# Designing a nanobody against the HigB toxin

The target is the RelE-like HigB toxin of a type II HigAB toxin-antitoxin system from Gammaproteobacteria.

Target sequence: MKVVATHRLAEAKEKFPASKTALDGWFRIMNFTDFPSELALRQSFAEMRNSGNEYWFLVPGTTLLLKAMINFKAQVAMVKDIRPGVL

Starting nanobody, numbered sequentially rather than by an antibody scheme: QVQLQESGGGLVQAGGSLRLSCAASGSRLKDLAVGWYRQAPGKQRELVAVIFRDFKFYADSVKGRFTISRDNAKNTVYLQMDSLRPEDTAVYYCNAEYTYRPGGFYWGQGTQVTVSS

Every structure and every effect on binding described here is a computational prediction, not a measurement.

## The binder's loops around target residues Lys2 to Thr6

Problem: Does the binder's Thr99Trp variant still hold onto the target as well as the starting design?

Solution: No, it is predicted to hold on far less well. In the binder's CDR3 loop, Thr99 hydrogen-bonds through its backbone to target Asn31. Tryptophan has the same backbone atoms, yet the variant cannot be placed reliably on the target, so its bulky ring may not fit. The starting sequence remains the working design.

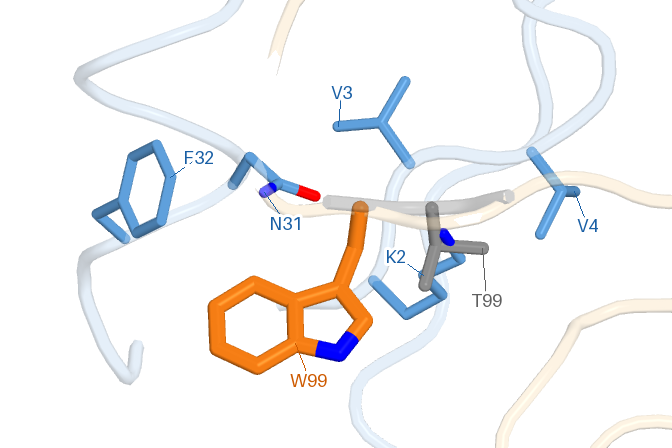
Thr99Trp, with the old side chain in gray, the new one in orange, and target Lys2, Val3, Val4, Asn31 and Phe32 in blue. Only one of the repeated predictions is pictured each time, with dashes for its possible hydrogen bonds; the text goes by what most predictions agree on, which may be fewer bonds.

Problem: Put plainly, does Ala33Leu help or harm binding?

Solution: It harms predicted binding severely. Ala33, in the binder's CDR1, rests its methyl group against target Val4. Leucine is also hydrophobic, but no dependable binding position emerges with it, perhaps because its forked tip suits this space poorly. The working design keeps alanine.

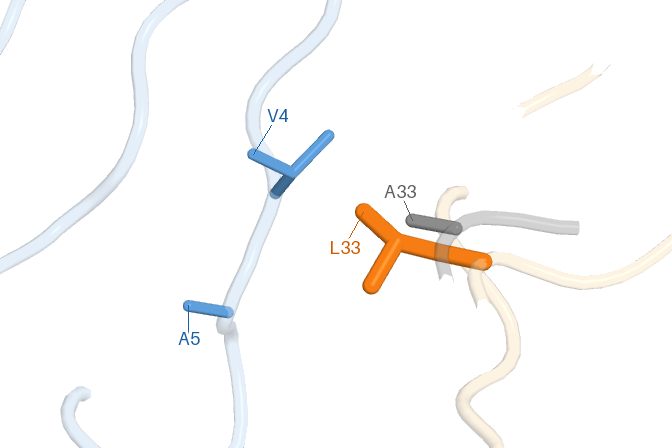
Ala33Leu beside target Val4 and Ala5.

Problem: After Ala33Leu and Phe57Tyr together, how well does the binder bind?

Solution: Probably far less well than before. The binder's Phe57, in CDR2, lies against target Met69 and Met78, and tyrosine adds a polar hydroxyl near these greasy side chains. The modelled complex is too uncertain to show new contacts. Since Ala33Leu alone already does this, the effect of Phe57Tyr is unknown. Neither mutation is kept.

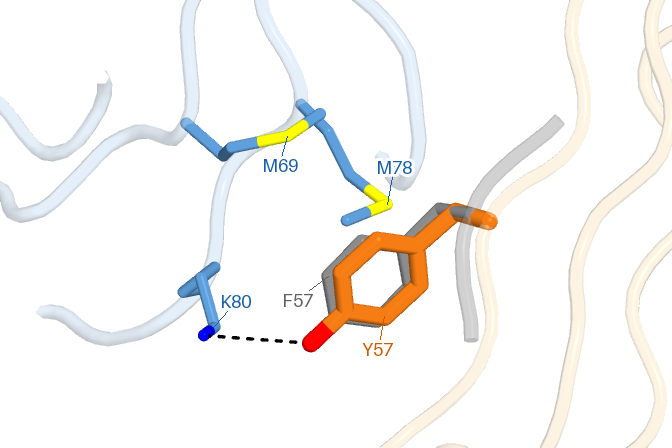
Phe57Tyr beside target Met69, Met78 and Lys80.

Problem: Would you expect Phe52Gly to help the binder engage the target?

Solution: No, it is expected to hinder engagement greatly. The ring of binder Phe52, in CDR2, covers target Lys2 and Val76. Glycine removes that surface and loosens the backbone, either of which could explain why the variant finds no convincing fit. Phenylalanine stays.

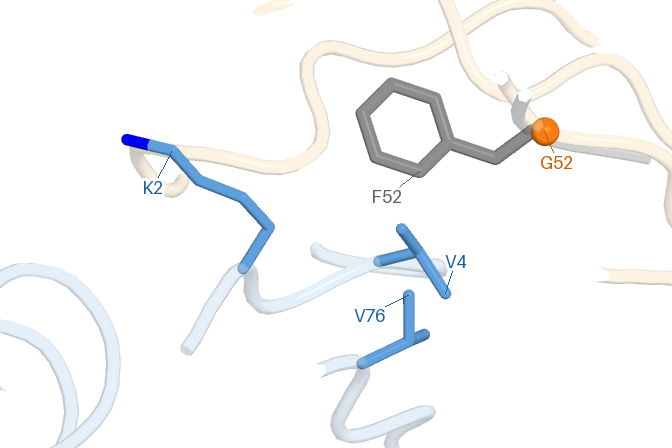
Phe52Gly, laid onto the earlier design's pose, with target Lys2, Val4 and Val76.

Problem: Does Glu97Leu impair binding to the target?

Solution: Yes, predicted binding is badly impaired. The binder's Glu97, in CDR3, sits against target Val4 and Ala5, and hydrogen-bonds to the target backbone at Ala5 and Thr6 and to the Thr6 side chain. Leucine's side chain cannot form such bonds, which probably explains why the binder's placement becomes uncertain. Glutamate stays.

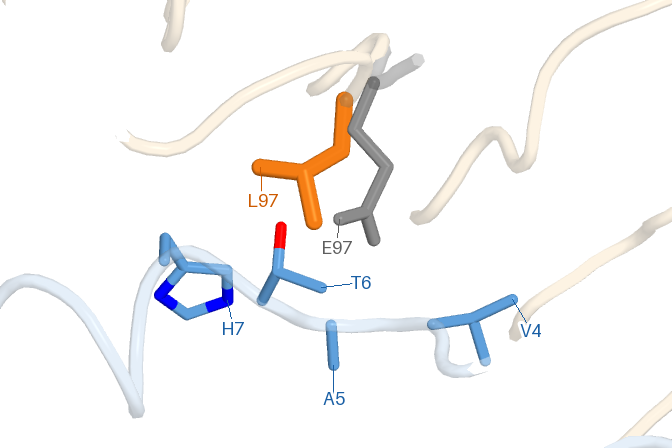
Glu97Leu, laid onto the earlier design's pose, with target Val4, Ala5, Thr6 and His7.

Problem: Is binding worse or better with Tyr100Glu?

Solution: Better, by prediction. Tyr100, in the binder's CDR3, only grazes target Asn31 and Phe32, whereas glutamate forms a salt bridge with target Lys2. Trading an underused ring for a complementary charge is the likely source of the gain. Tyr100Glu enters the working design.

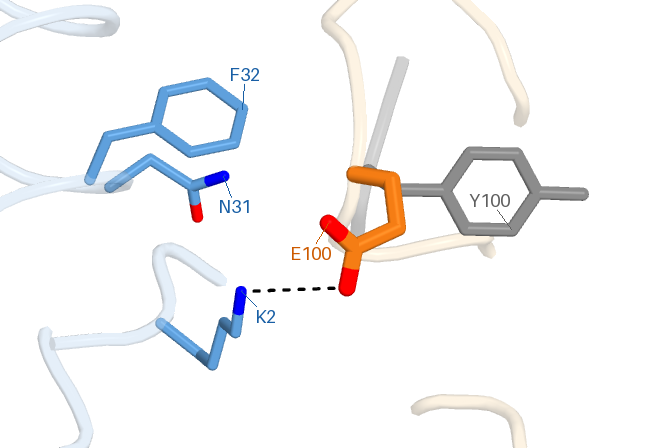
Tyr100Glu with target Lys2, Asn31 and Phe32.

## Hydrophobic surfaces at target Phe27, Val4 and Met78

Problem: Does the Pro102Ala variant hold onto the target as well as the working design?

Solution: Yes, it is predicted to hold on about as well. The binder's Pro102, in CDR3, leans on target Phe27, and alanine does the same, suggesting that proline's rigid ring is not essential here. With no clear gain, the working design keeps proline.

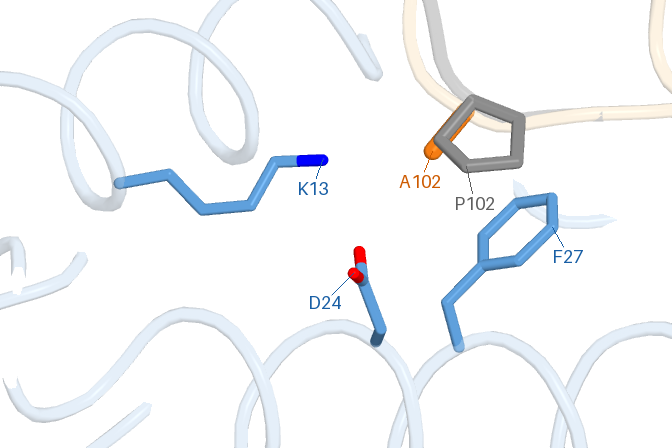
Pro102Ala with target Lys13, Asp24 and Phe27.

Problem: In plain terms, does Ala33Ile help or harm binding?

Solution: It helps predicted binding. Like alanine, isoleucine touches target Val4. Binder Val50 now meets that residue too, while binder Phe52 loses contact with target Val76. Leucine is the same size and fares much worse, so shape seems decisive: isoleucine branches next to the backbone and may fill the space more snugly. Ala33Ile is carried forward.

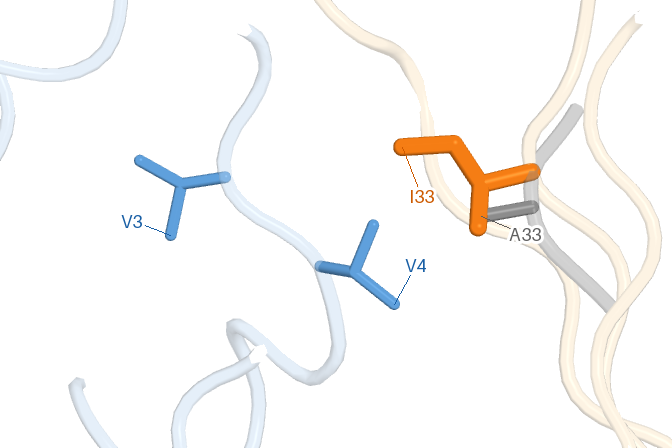
Ala33Ile beside target Val3 and Val4.

Problem: After Phe55Val and Pro102Val, how well does the binder bind?

Solution: Probably far less well than before. The binder's Phe55, in CDR2, spans target Met69, Asn71, Ala74, Val76 and Met78, of which valine reaches only Ala74 and Val76. Binder Val102 keeps target Phe27 and adds target Leu9 and Ala10.

Elsewhere, binder Phe52 and Phe57 replace Val50 against target Val4, and the backbone of binder Arg45 hydrogen-bonds to target Arg8. Losing the broad ring may outweigh these additions, but neither mutation is tested alone. Both are dropped.

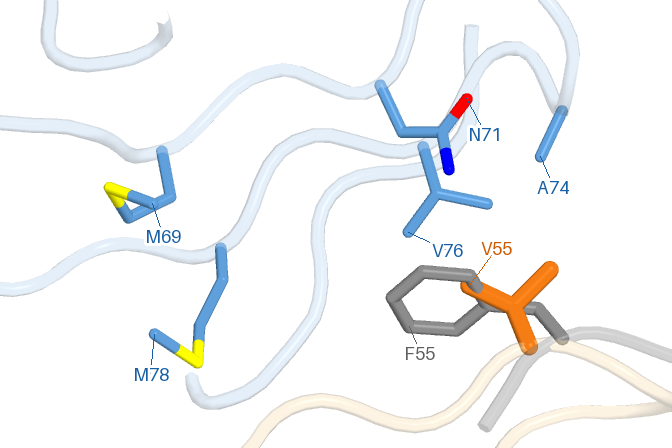
Phe55Val with target Met69, Asn71, Ala74, Val76 and Met78.

Problem: Would you expect Val50Tyr with Arg101Gln to help the binder engage the target?

Solution: No, the pair is expected to hinder engagement. At binder position 50, in CDR2, tyrosine keeps valine's contact with target Val4 and adds target Met78, but binder Phe55 loses target Val76. At binder position 101, in CDR3, both arginine and glutamine merely brush target Phe27. Tyrosine may crowd its neighbours, though the two effects cannot be separated. Neither mutation is kept.

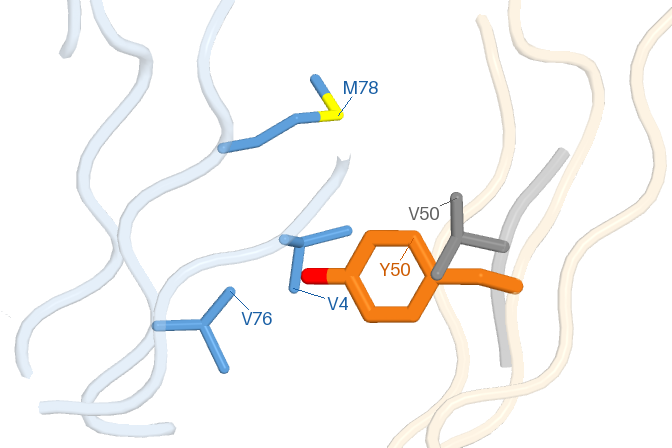
Val50Tyr with target Val4, Val76 and Met78.

## CDR3 and its neighbours on the target

Problem: Do Pro102Leu and Gly103Asp together impair binding?

Solution: No, they improve predicted binding. Binder Leu102 keeps proline's contact with target Phe27 and extends to target Asp24. Binder Gly103 has no consistent partner, whereas aspartate forms a salt bridge with target Lys13. The wider packing, the charge pair or both could be responsible. Both mutations join the working design.

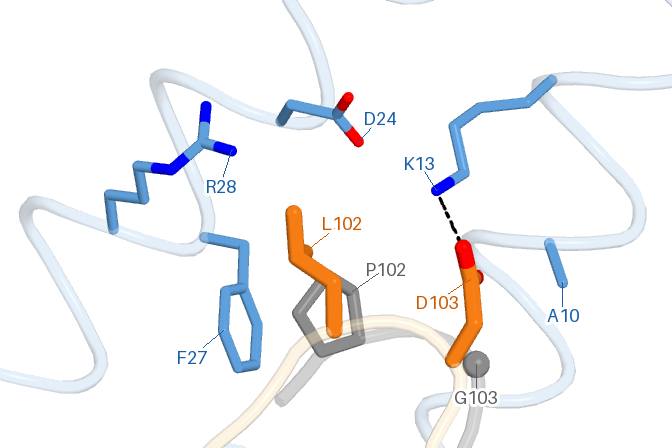
Pro102Leu and Gly103Asp with target Ala10, Lys13, Asp24, Phe27 and Arg28.

Problem: Is binding worse or better with Glu100Tyr?

Solution: It is predicted to be worse. Restoring the binder's original tyrosine removes the salt bridge to target Lys2 and leaves only a glancing touch on target Phe32. Binder Phe55 also loses target Met78. The reversal supports the idea that a negative charge is useful here, and glutamate stays.

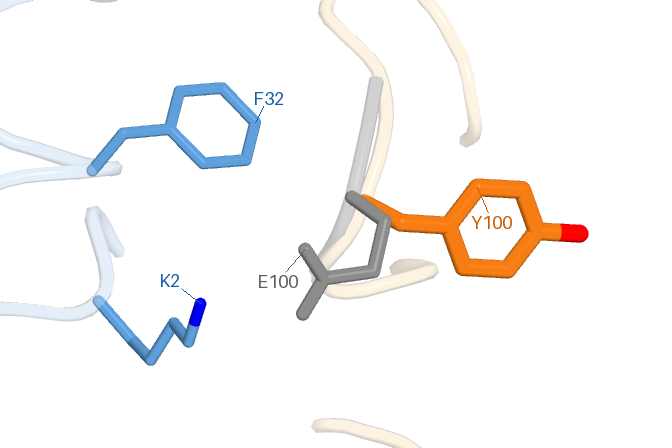
Glu100Tyr with target Lys2 and Phe32.

Problem: Does the Phe105Glu variant still hold onto the target as well as before?

Solution: No, its predicted hold is far weaker. The binder's Phe105, in CDR3, lies along Thr6, His7 and Ala10 of a target helix. With glutamate, no trustworthy arrangement of the complex appears. A flexible, charged side chain probably cannot replace the ring's flat, nonpolar face. Phenylalanine stays.

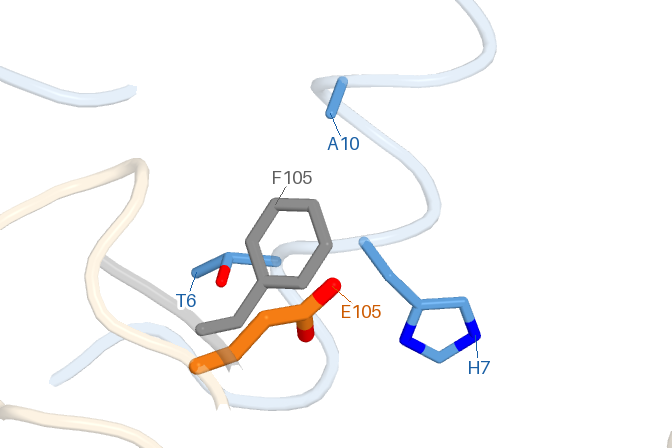
Phe105Glu with target Thr6, His7 and Ala10.

Problem: Simply put, does Leu102Ile help or harm binding?

Solution: It harms predicted binding greatly. Isoleucine retains leucine's contacts with target Asp24 and Phe27, adds target Leu9, Ala10 and Lys13, and makes a backbone hydrogen bond to target Thr6. However, binder Glu97, Thr99 and Phe105 lose their packing against target Val4, Lys2 and Thr6, respectively.

Branching next to the backbone may shift the loop, gaining local contacts at the expense of more useful ones. Leucine stays.

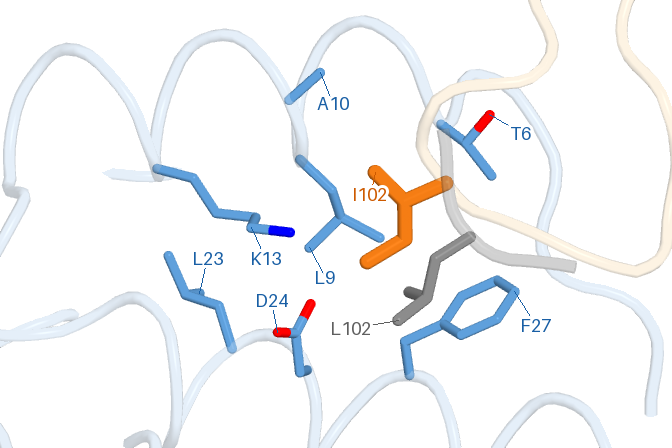
Leu102Ile with target Thr6, Leu9, Ala10, Lys13, Leu23, Asp24 and Phe27.

## Packing sites across the binder's loops

Problem: After Phe55Asn, how well does the binder bind?

Solution: Probably far less well than before. Binder Phe55 covers the largely nonpolar patch around target Met69, Val76 and Met78. Small, polar asparagine leaves the binder without a well-defined position. As this mutation comes alone, it is more direct evidence than the variant containing Phe55Val that the ring matters. Phenylalanine stays.

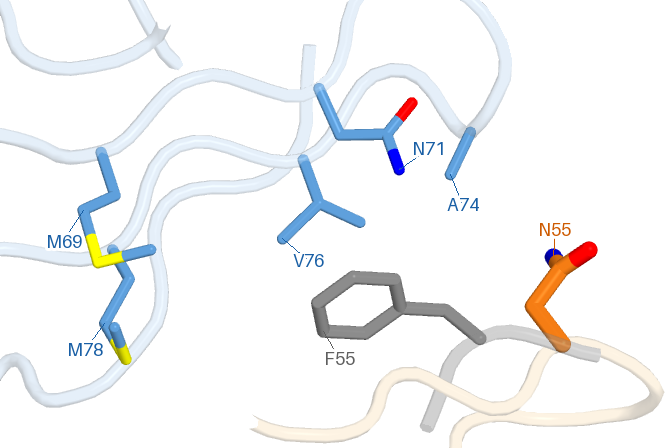
Phe55Asn with target Met69, Asn71, Ala74, Val76 and Met78.

Problem: Would you expect Leu102Phe to help the binder engage the target?

Solution: No, it is expected to hinder engagement. Phenylalanine still meets target Phe27 but lacks leucine's contact with target Asp24. A rigid ring may follow this surface less closely than leucine does. The working design keeps leucine.

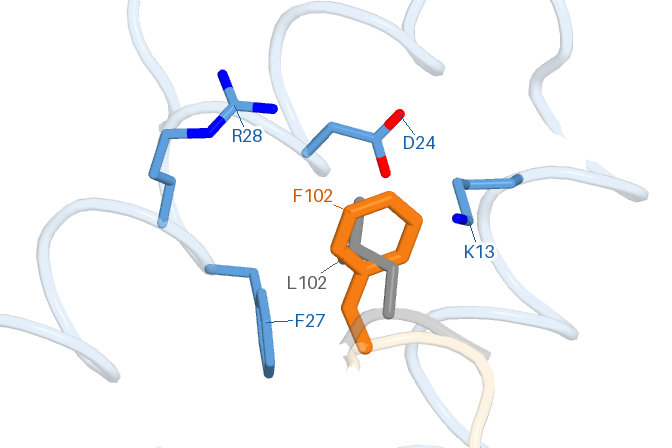
Leu102Phe with target Lys13, Asp24, Phe27 and Arg28.

Problem: Does Ile33Leu impair binding to the target?

Solution: Yes, predicted binding is severely impaired. Binder Ile33 nestles against target Val4, while leucine again yields no reliable complex. Alanine is tolerated and isoleucine improves on it, so the trouble probably lies in where leucine branches. Isoleucine stays.

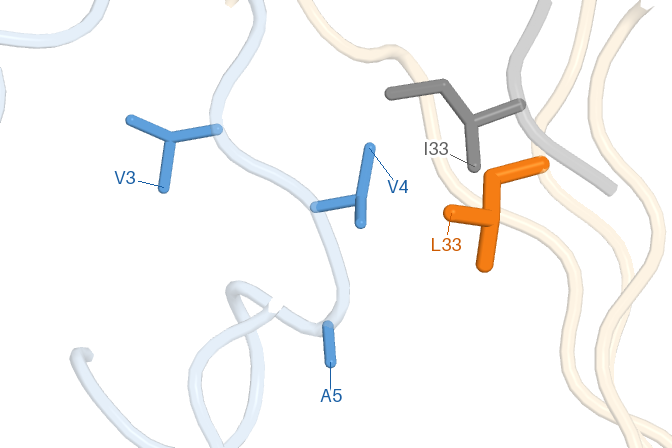
Ile33Leu with target Val3, Val4 and Ala5.

## The whole interface

The best design overall carries Ala33Ile, Tyr100Glu, Pro102Leu and Gly103Asp. It is predicted to bind far better than the starting design, and its interface is modelled with confidence.

Final sequence: QVQLQESGGGLVQAGGSLRLSCAASGSRLKDLIVGWYRQAPGKQRELVAVIFRDFKFYADSVKGRFTISRDNAKNTVYLQMDSLRPEDTAVYYCNAEYTERLDGFYWGQGTQVTVSS

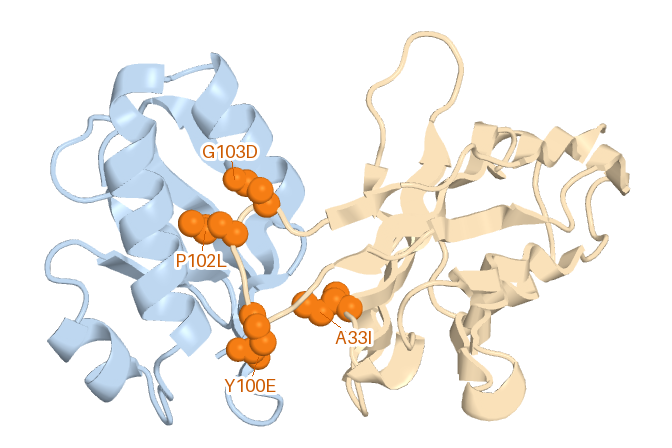
The final complex, with the target in pale blue, the binder in pale orange, and the side chains that differ from the start as orange spheres.

Against the target's strands, the predictions favor well-fitted hydrophobic side chains. Binder Ile33 and Val50 meet target Val4, binder Phe52 covers target Lys2 and Val76, and binder Phe55 and Phe57 share target Met69 and Met78. Against the target's helices, they favor a ring at binder position 105, beside target His7, and leucine over isoleucine or phenylalanine at binder position 102, beside target Phe27. The binder's framework adds Tyr37 and Trp107 on target His7 and Leu47 on target Met78, though no variant tests these.

For polar contacts, the predictions favor acidic side chains in CDR3. Binder Glu97 hydrogen-bonds to target Ala5 and Thr6, and binder Glu100 pairs with target Lys2. Binder Asp103 pairs with target Lys13, although its gain is seen only together with Pro102Leu.

In the binder, the predictions argue against leucine at 33 or 97, tryptophan at 99, and small or polar replacements for the rings at 52, 55 and 105. They also caution against judging a mutation by its own contacts alone, since even a swap between leucine and isoleucine can disturb packing elsewhere in the interface.